User: The target is N-(5'-phosphoribosyl)anthranilate isomerase from Alphaproteobacteria.

Target sequence: MRPEPDRFSPPPAPDRARSHAWQARLFSAMAMRDGGVVRRSKQDVEREMGYEALRAAVRARGFHLLECGDHYLVVCTARRMRIHR

Starting binder: GEEEEELSKALEEIVEKAVKIFRAILRGVPKKELEKYMKDLEKALKKYMNIPSSIIEKFKSKMIKLYESGKASAEEFQEAFDELIDDIVEVLQ

Here is the predicted structure of the unmutated complex.
């Protein structure tokens, strides 16, 4: 249909709603994992929320945030980690 | 800004209430208690986003089915929640 400019009350921009949806899926995945790993690309995190917001969310939950290649990994447990090479 | 902070708080509340439903299903709470938690989510969705009741009732129906199955599945819950989020995004566009 023909789009019209509307000065008075456009809905939120599609990109913002999409980012909120992306974040909600991430937070629910972190909440539903029991010692599991949530993996997201760095590009997606930067586009949809930003590194600092991800780090804060992981820290608030007592989880662990790792980088591997082009991805972030969230290990969804407050238990101590050990890394073996 | 202020708008981003309000949306962030709304997002956190919606996720928190949805996760509470999942945890209630895992614990096998009485159905009345589960329905109370689903009502809490409905209130949050209408408060922050004015989401049509039909979308909310579809999600609630899926939660009742999950509850009645006797098998709590993070995968099935995640699928239902993702669908709810998709419906919300479509309405807001």
């Amino acid at each position: 249909m023909r789009p019209e400019p509307d000065r008075f009350s456009p809905p939120p921009a599609p990109d913002r709603a999409r980012s909120h949806a992306w974040q909600a899926r991430l937070f629910s995945a972190m909440a539903m994992r029991d010692g599991g790993v949530v993996r997201r690309s760095k590009q997606d995190v930067e586009r949809e929320m930003g590194y600092e917001a991800l780090r804060a969310a992981v820290r608030a939950r007592g989880f662990h945030l790792l980088e591997c290649g082009d991805h972030y990994l969230v290990v969804c447990t407050a238990r101590r980690m050990r890394i073996h090479r | 800004g202020e708008e981003e902070e309000e949306l962030s708080k709304a997002l956190e509340e919606i996720v928190e209430k949805a996760v509470k439903i999942f945890r209630a299903i895992l614990r096998g709470v009485p159905k009345k208690e589960l329905e109370k938690y689903m009502k809490d989510l409905e209130k949050a969705l209408k408060k922050y986003m004015n989401i049509p009741s039909s979308i909310i009732e579809k999600f609630k129906s899926k939660m009742i089915k999950l509850y009645e199955s006797g098998k709590a599945s993070a995968e099935e819950f995640q699928e239902a929640f993702d669908e709810l989020i998709d419906d919300i995004v479509e309405v807001l566009q």

Expert: None of these binders has been made or tested; all structures and binding effects are predictions.

User: Does swapping the binder's alanine 74 to leucine make it bind better or worse?

Expert: Worse, by prediction, so the starting binder remains the reference, the design to beat. Neither version has a reliable placement on the target, so contacts cannot explain this helix 4 result.

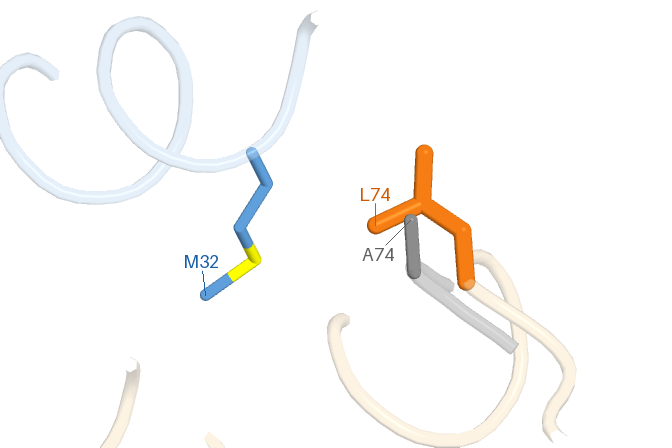
Alanine 74 to leucine near target Met32, with the old side chain gray, the new one orange and the target blue. In every panel, a dashed line is a polar contact in that particular model; some don't hold up in repeat predictions, and the text doesn't count them.

User: What's the likely effect of valine 19 to glycine with phenylalanine 22 to histidine?

Expert: Likely a loss in predicted binding. The pose stays uncertain, though both swaps remove hydrophobic surface from helix 1, and glycine may loosen the helix.

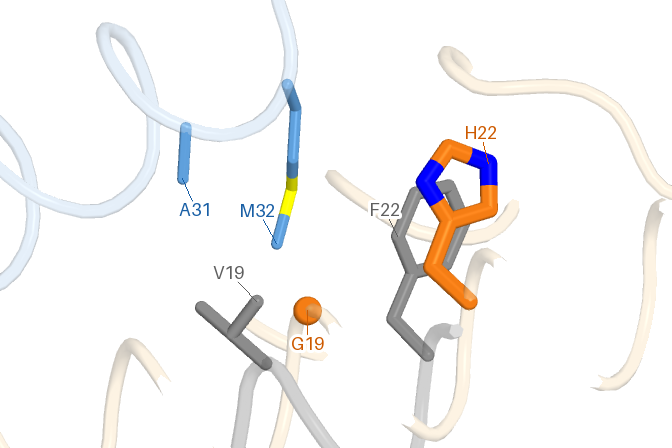
Valine 19 to glycine and phenylalanine 22 to histidine, with target Ala31 and Met32.

User: If we change valine 15 to glutamate and valine 89 to leucine, do we lose affinity?

Expert: Yes, computed affinity falls. These swaps sit in helices 1 and 4, respectively; with no dependable pose or separate variants, neither can be singled out.

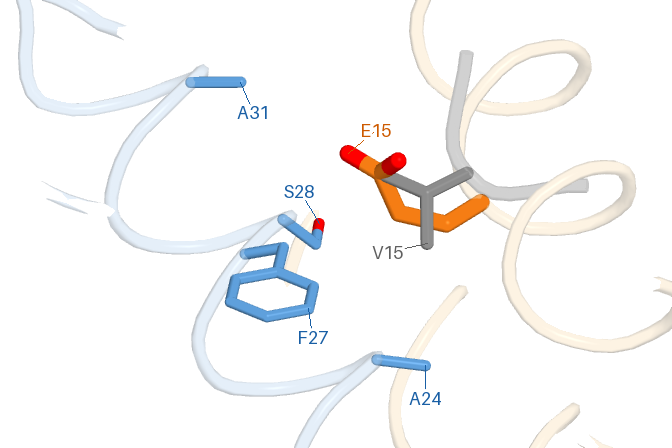
Valine 15 to glutamate, with target Ala24, Phe27, Ser28 and Ala31.

User: Is leucine 7 to proline with phenylalanine 22 to isoleucine better or worse?

Expert: Worse; modelled binding drops. There are no trustworthy contacts to compare, but both lie in helix 1, which proline could disrupt.

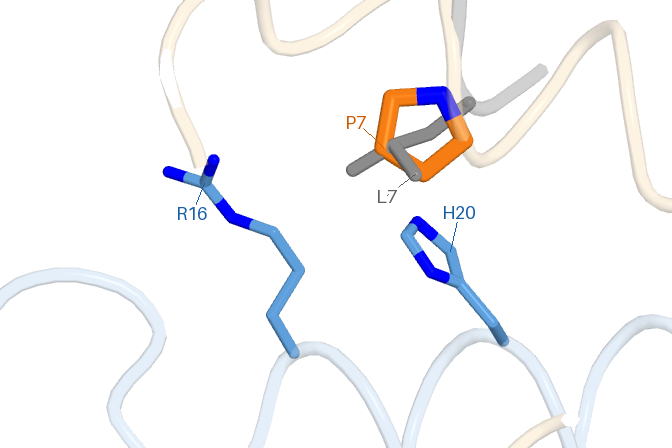
Leucine 7 to proline, with target Arg16 and His20.

User: What should I expect from aspartate 86 to tryptophan?

Expert: A predicted loss, leaving the start as the reference. A bulky ring replaces a negative charge on helix 4, but the unsettled pose leaves the cause open.

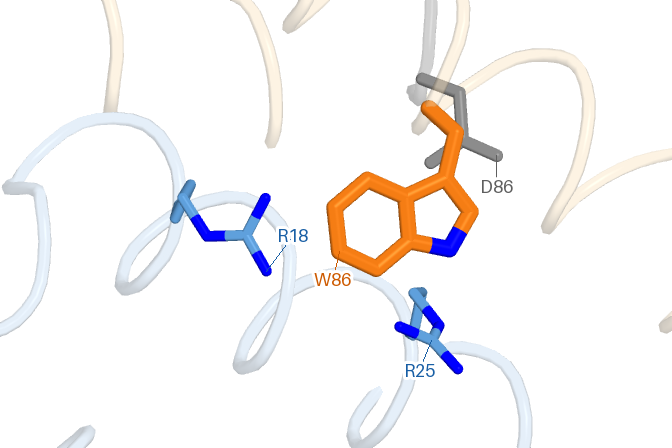
Aspartate 86 to tryptophan, with target Arg18 and Arg25.

User: Do serine 8 to alanine and isoleucine 85 to leucine cost affinity?

Expert: No, predicted affinity rises, and this becomes the reference. The binder now takes a well-defined position: Leu85 on helix 4 rests against target Ala24 and Arg25, while Ala8 on helix 1 just grazes target His20. That suggests leucine matters more, though this round cannot separate them.

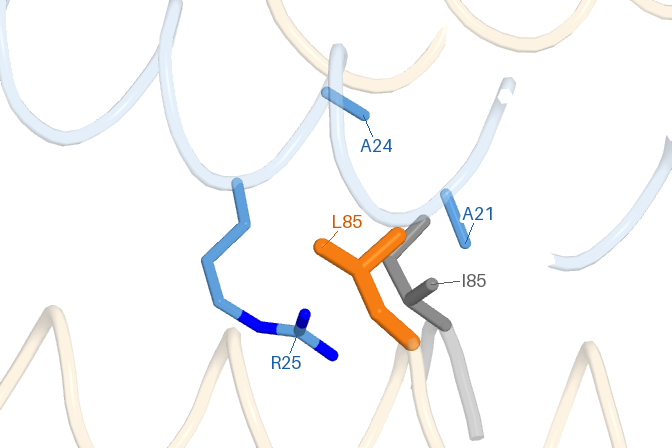
Isoleucine 85 to leucine, with target Ala21, Ala24 and Arg25.

User: I'm considering ordering glycine 1 to serine. Better or worse than the reference?

Expert: Neither; predicted binding is about the same, so glycine stays. Neither residue makes lasting contact with the target from this terminal loop.

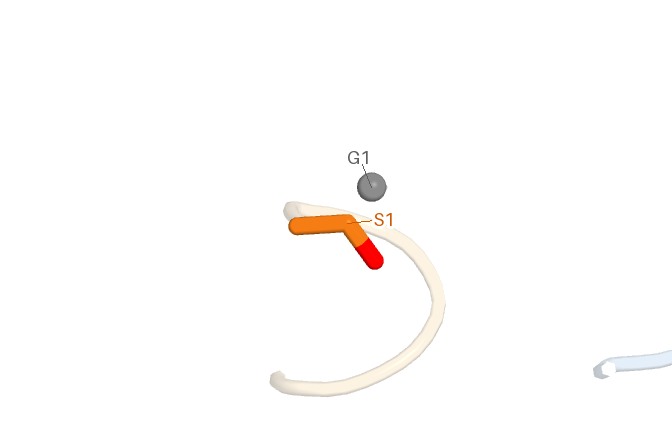
Glycine 1 to serine, with no target residue close enough to draw.

User: What's the likely effect of alanine 74 to isoleucine with aspartate 82 to serine?

Expert: A predicted gain, and both helix 4 swaps carry forward. Ile74 packs against target Met32, which alanine only brushes. Ser82 trades aspartate's salt bridge with target Arg25 for a hydrogen bond, still lying against it. Binder Val19 also gains packing with target Ser28 and Met32. Better burial of the methionine may explain the gain, but neither swap is isolated.

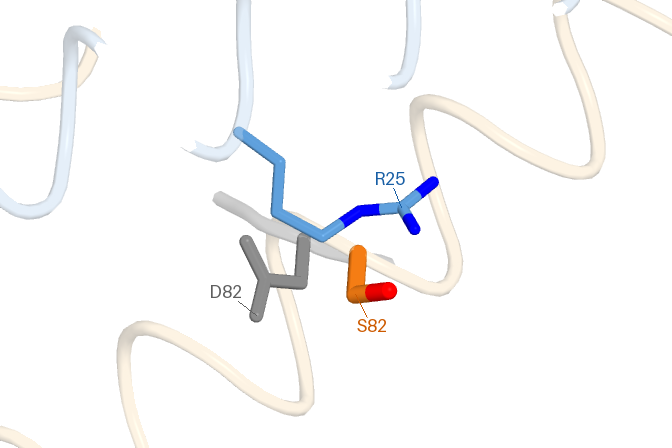
Aspartate 82 to serine, with target Arg25.

User: If we change leucine 11 to phenylalanine, do we lose affinity?

Expert: No, computed affinity improves, giving a new reference. On helix 1, leucine meets target His20, while phenylalanine reaches Ala21 too. The broader ring's coverage seems to outweigh packing lost between binder Gln78 and target Ala29, and between binder Ser82 and target Arg25.

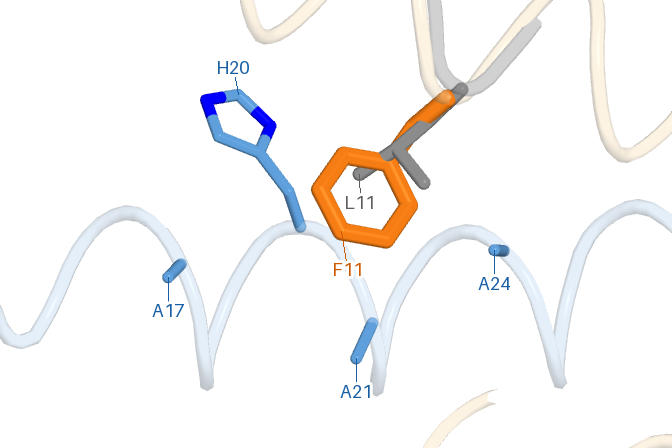
Leucine 11 to phenylalanine, with target Ala17, His20, Ala21 and Ala24.

User: Does glutamine 78 to glutamate bind better or worse?

Expert: Better in the predictions, so it joins the reference. This helix 4 position keeps its contact with target Met32 and adds a salt bridge to target Arg33. The benefit probably comes from supplying a complementary charge with almost no change in shape.

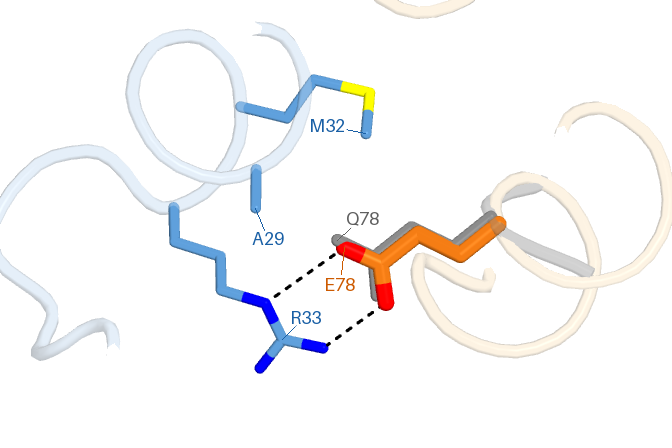
Glutamine 78 to glutamate, with target Ala29, Met32 and Arg33.

User: What is glutamate 4 to aspartate likely to do?

Expert: Little to predicted binding, so glutamate stays. Both sit against target Arg16 from helix 1. The shorter aspartate loses the salt bridge there but hydrogen-bonds to target His20, perhaps an even trade.

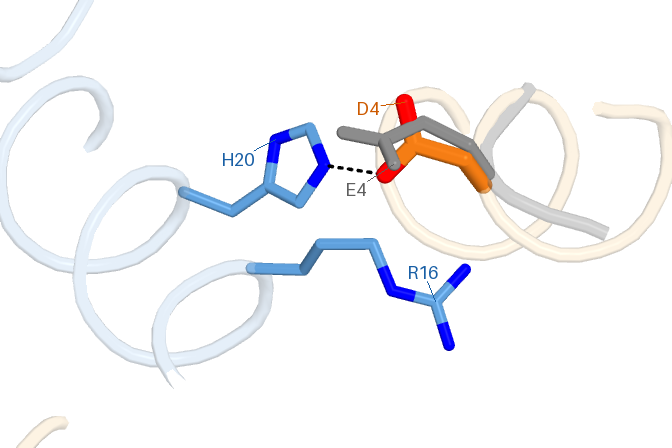
Glutamate 4 to aspartate, with target Arg16 and His20.

User: On the current reference, does glycine 1 to serine cost affinity?

Expert: No, modelled affinity holds about level, and the reference is unchanged. The binder's first residue still has no stable partner on the target.

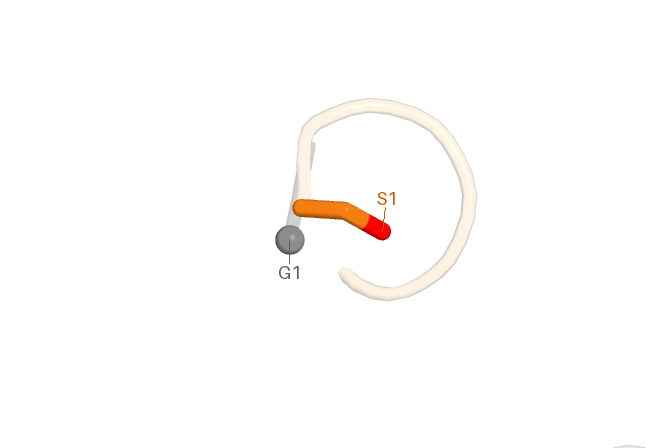
Glycine 1 to serine, with no target residue near enough to show.

User: Is changing leucine 85 to isoleucine, its starting identity, better or worse?

Expert: Far worse; predicted binding drops sharply, so leucine stays. Isoleucine keeps contact with target Arg25 but shifts from Ala24 to Ala21. Binder Ser82 loses a backbone hydrogen bond with target Arg25, and binder Val89 leaves target Arg18. Isoleucine branches closer to the backbone, which may keep helix 4 from seating well. This round isolates leucine's importance.

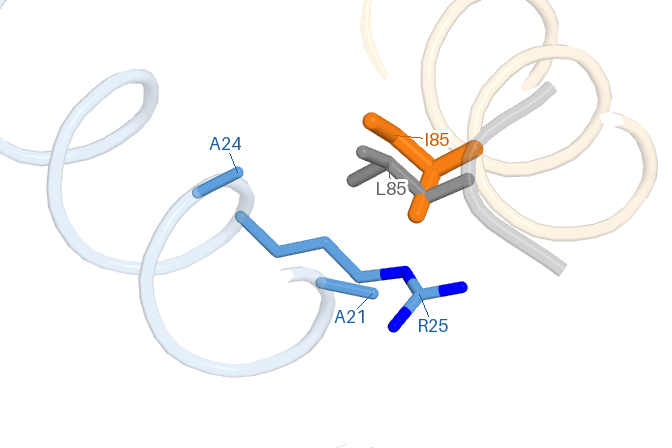
Leucine 85 to isoleucine, with target Ala21, Ala24 and Arg25.

User: What's the likely effect of glutamate 4 to methionine with glutamine 93 to phenylalanine?

Expert: A loss in computed binding, so neither is kept. Met4 still touches target Arg16 but cannot form the salt bridge. In the terminal loop, Phe93 reaches target Ala13, Pro14 and Ala17, whereas glutamine has no steady partner. However, binder Leu92 leaves target Ala17, and binder Ser82 loses its backbone hydrogen bond with target Arg25. Together, these losses may outweigh the new packing.

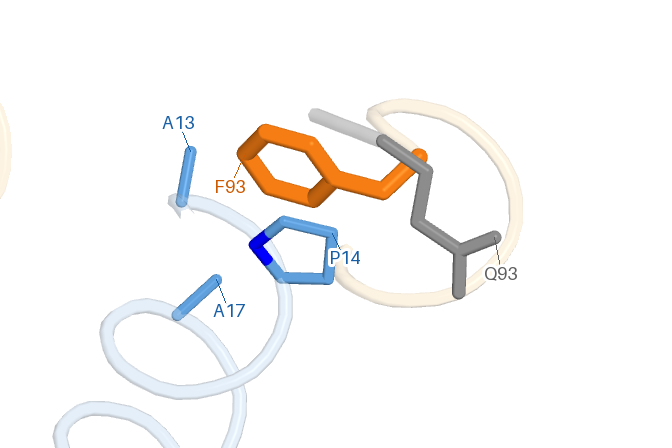
Glutamine 93 to phenylalanine, with target Ala13, Pro14 and Ala17.

User: If we swap arginine 23 to lysine, do we lose affinity?

Expert: No, predicted affinity is about the same, and the reference stands. From helix 1, arginine hydrogen-bonds to the backbone of target Ala31, which lysine only skims, so that bond appears to contribute little.

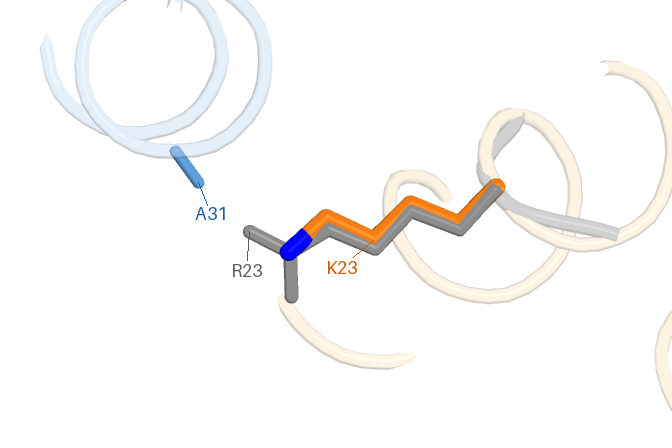
Arginine 23 to lysine, with target Ala31.

User: Would phenylalanine 22 to tyrosine bind better or worse?

Expert: Neither, by prediction, so phenylalanine stays. Both rings lean on target Met32 from helix 1, and the hydroxyl apparently adds little.

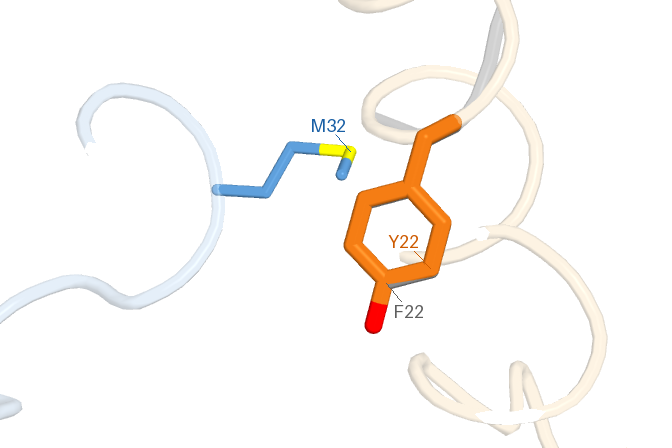
Phenylalanine 22 to tyrosine, with target Met32.

User: What should I expect from phenylalanine 77 to tryptophan with glutamate 78 to arginine?

Expert: Weaker predicted binding, so both helix 4 swaps are dropped. Trp77 keeps phenylalanine's contact with target Met32 and adds Ser28. Arg78, though, loses both the Met32 packing and the salt bridge to target Arg33, and binder Ile74 also parts from Arg33. Repulsion between the arginines is plausible, although tryptophan may share responsibility.

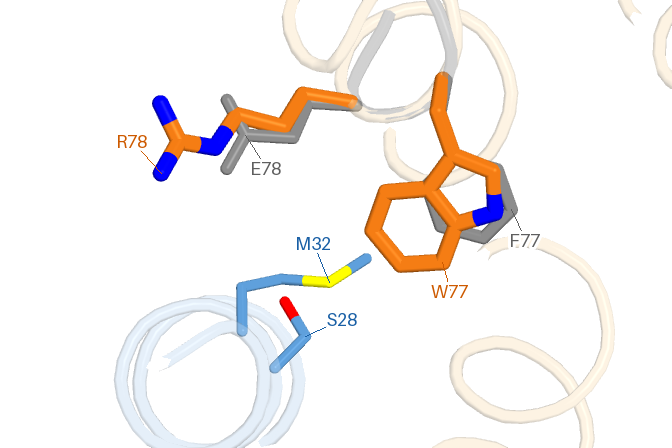
Phenylalanine 77 to tryptophan and glutamate 78 to arginine, with target Ser28 and Met32 and the old binder overlaid on the new pose.

User: Which design is best overall?

Expert: The reference from round ten, predicted to bind far better than the start, with a confidently modelled interface. It carries Ala8, Phe11, Ile74, Glu78, Ser82 and Leu85.

Final binder: GEEEEELAKAFEEIVEKAVKIFRAILRGVPKKELEKYMKDLEKALKKYMNIPSSIIEKFKSKMIKLYESGKASIEEFEEAFSELLDDIVEVLQ

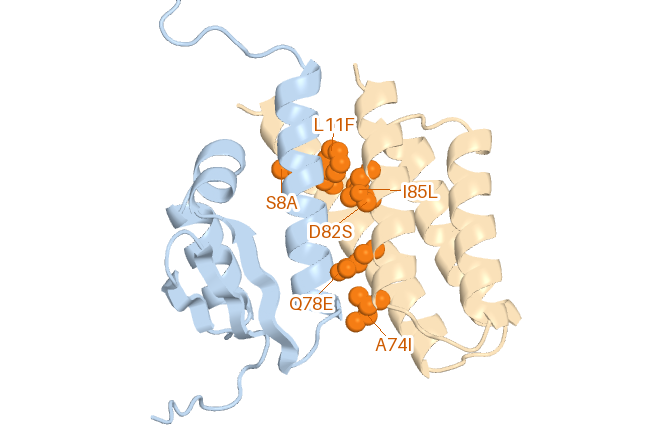
The final complex, with the target pale blue, the binder pale orange and side chains that differ from the start as orange spheres.

User: What does this target want from a binder?

Expert: The predictions favor a largely hydrophobic face, formed by binder helices 1 and 4, along the target's helical stretch from Arg16 to Met32. The clearest preferences are leucine at 85, against target Ala24 and Arg25, and phenylalanine at 11, over target His20 and Ala21. Binder Val19, Phe22, Ile74 and Phe77 surround target Met32, with tyrosine tolerated at 22. Binder Val15 and Phe81 cover target Ser28, while Val89 and Leu92 cover target Ala17.

Around that face, the predictions favor acidic or polar partners for the target's arginines: Glu78 for Arg33, Ser82 and Asp86 for Arg25, and an acid at 4 near Arg16. Of these, only Glu78 shows a gain on its own.

They argue against isoleucine at 85 above all and, in the starting binder, leucine at 74 or tryptophan at 86. Paired swaps also caution, less conclusively, against putting proline or glycine in helix 1, a charge at 15 or arginine at 78, or adding bulk at the expense of existing contacts.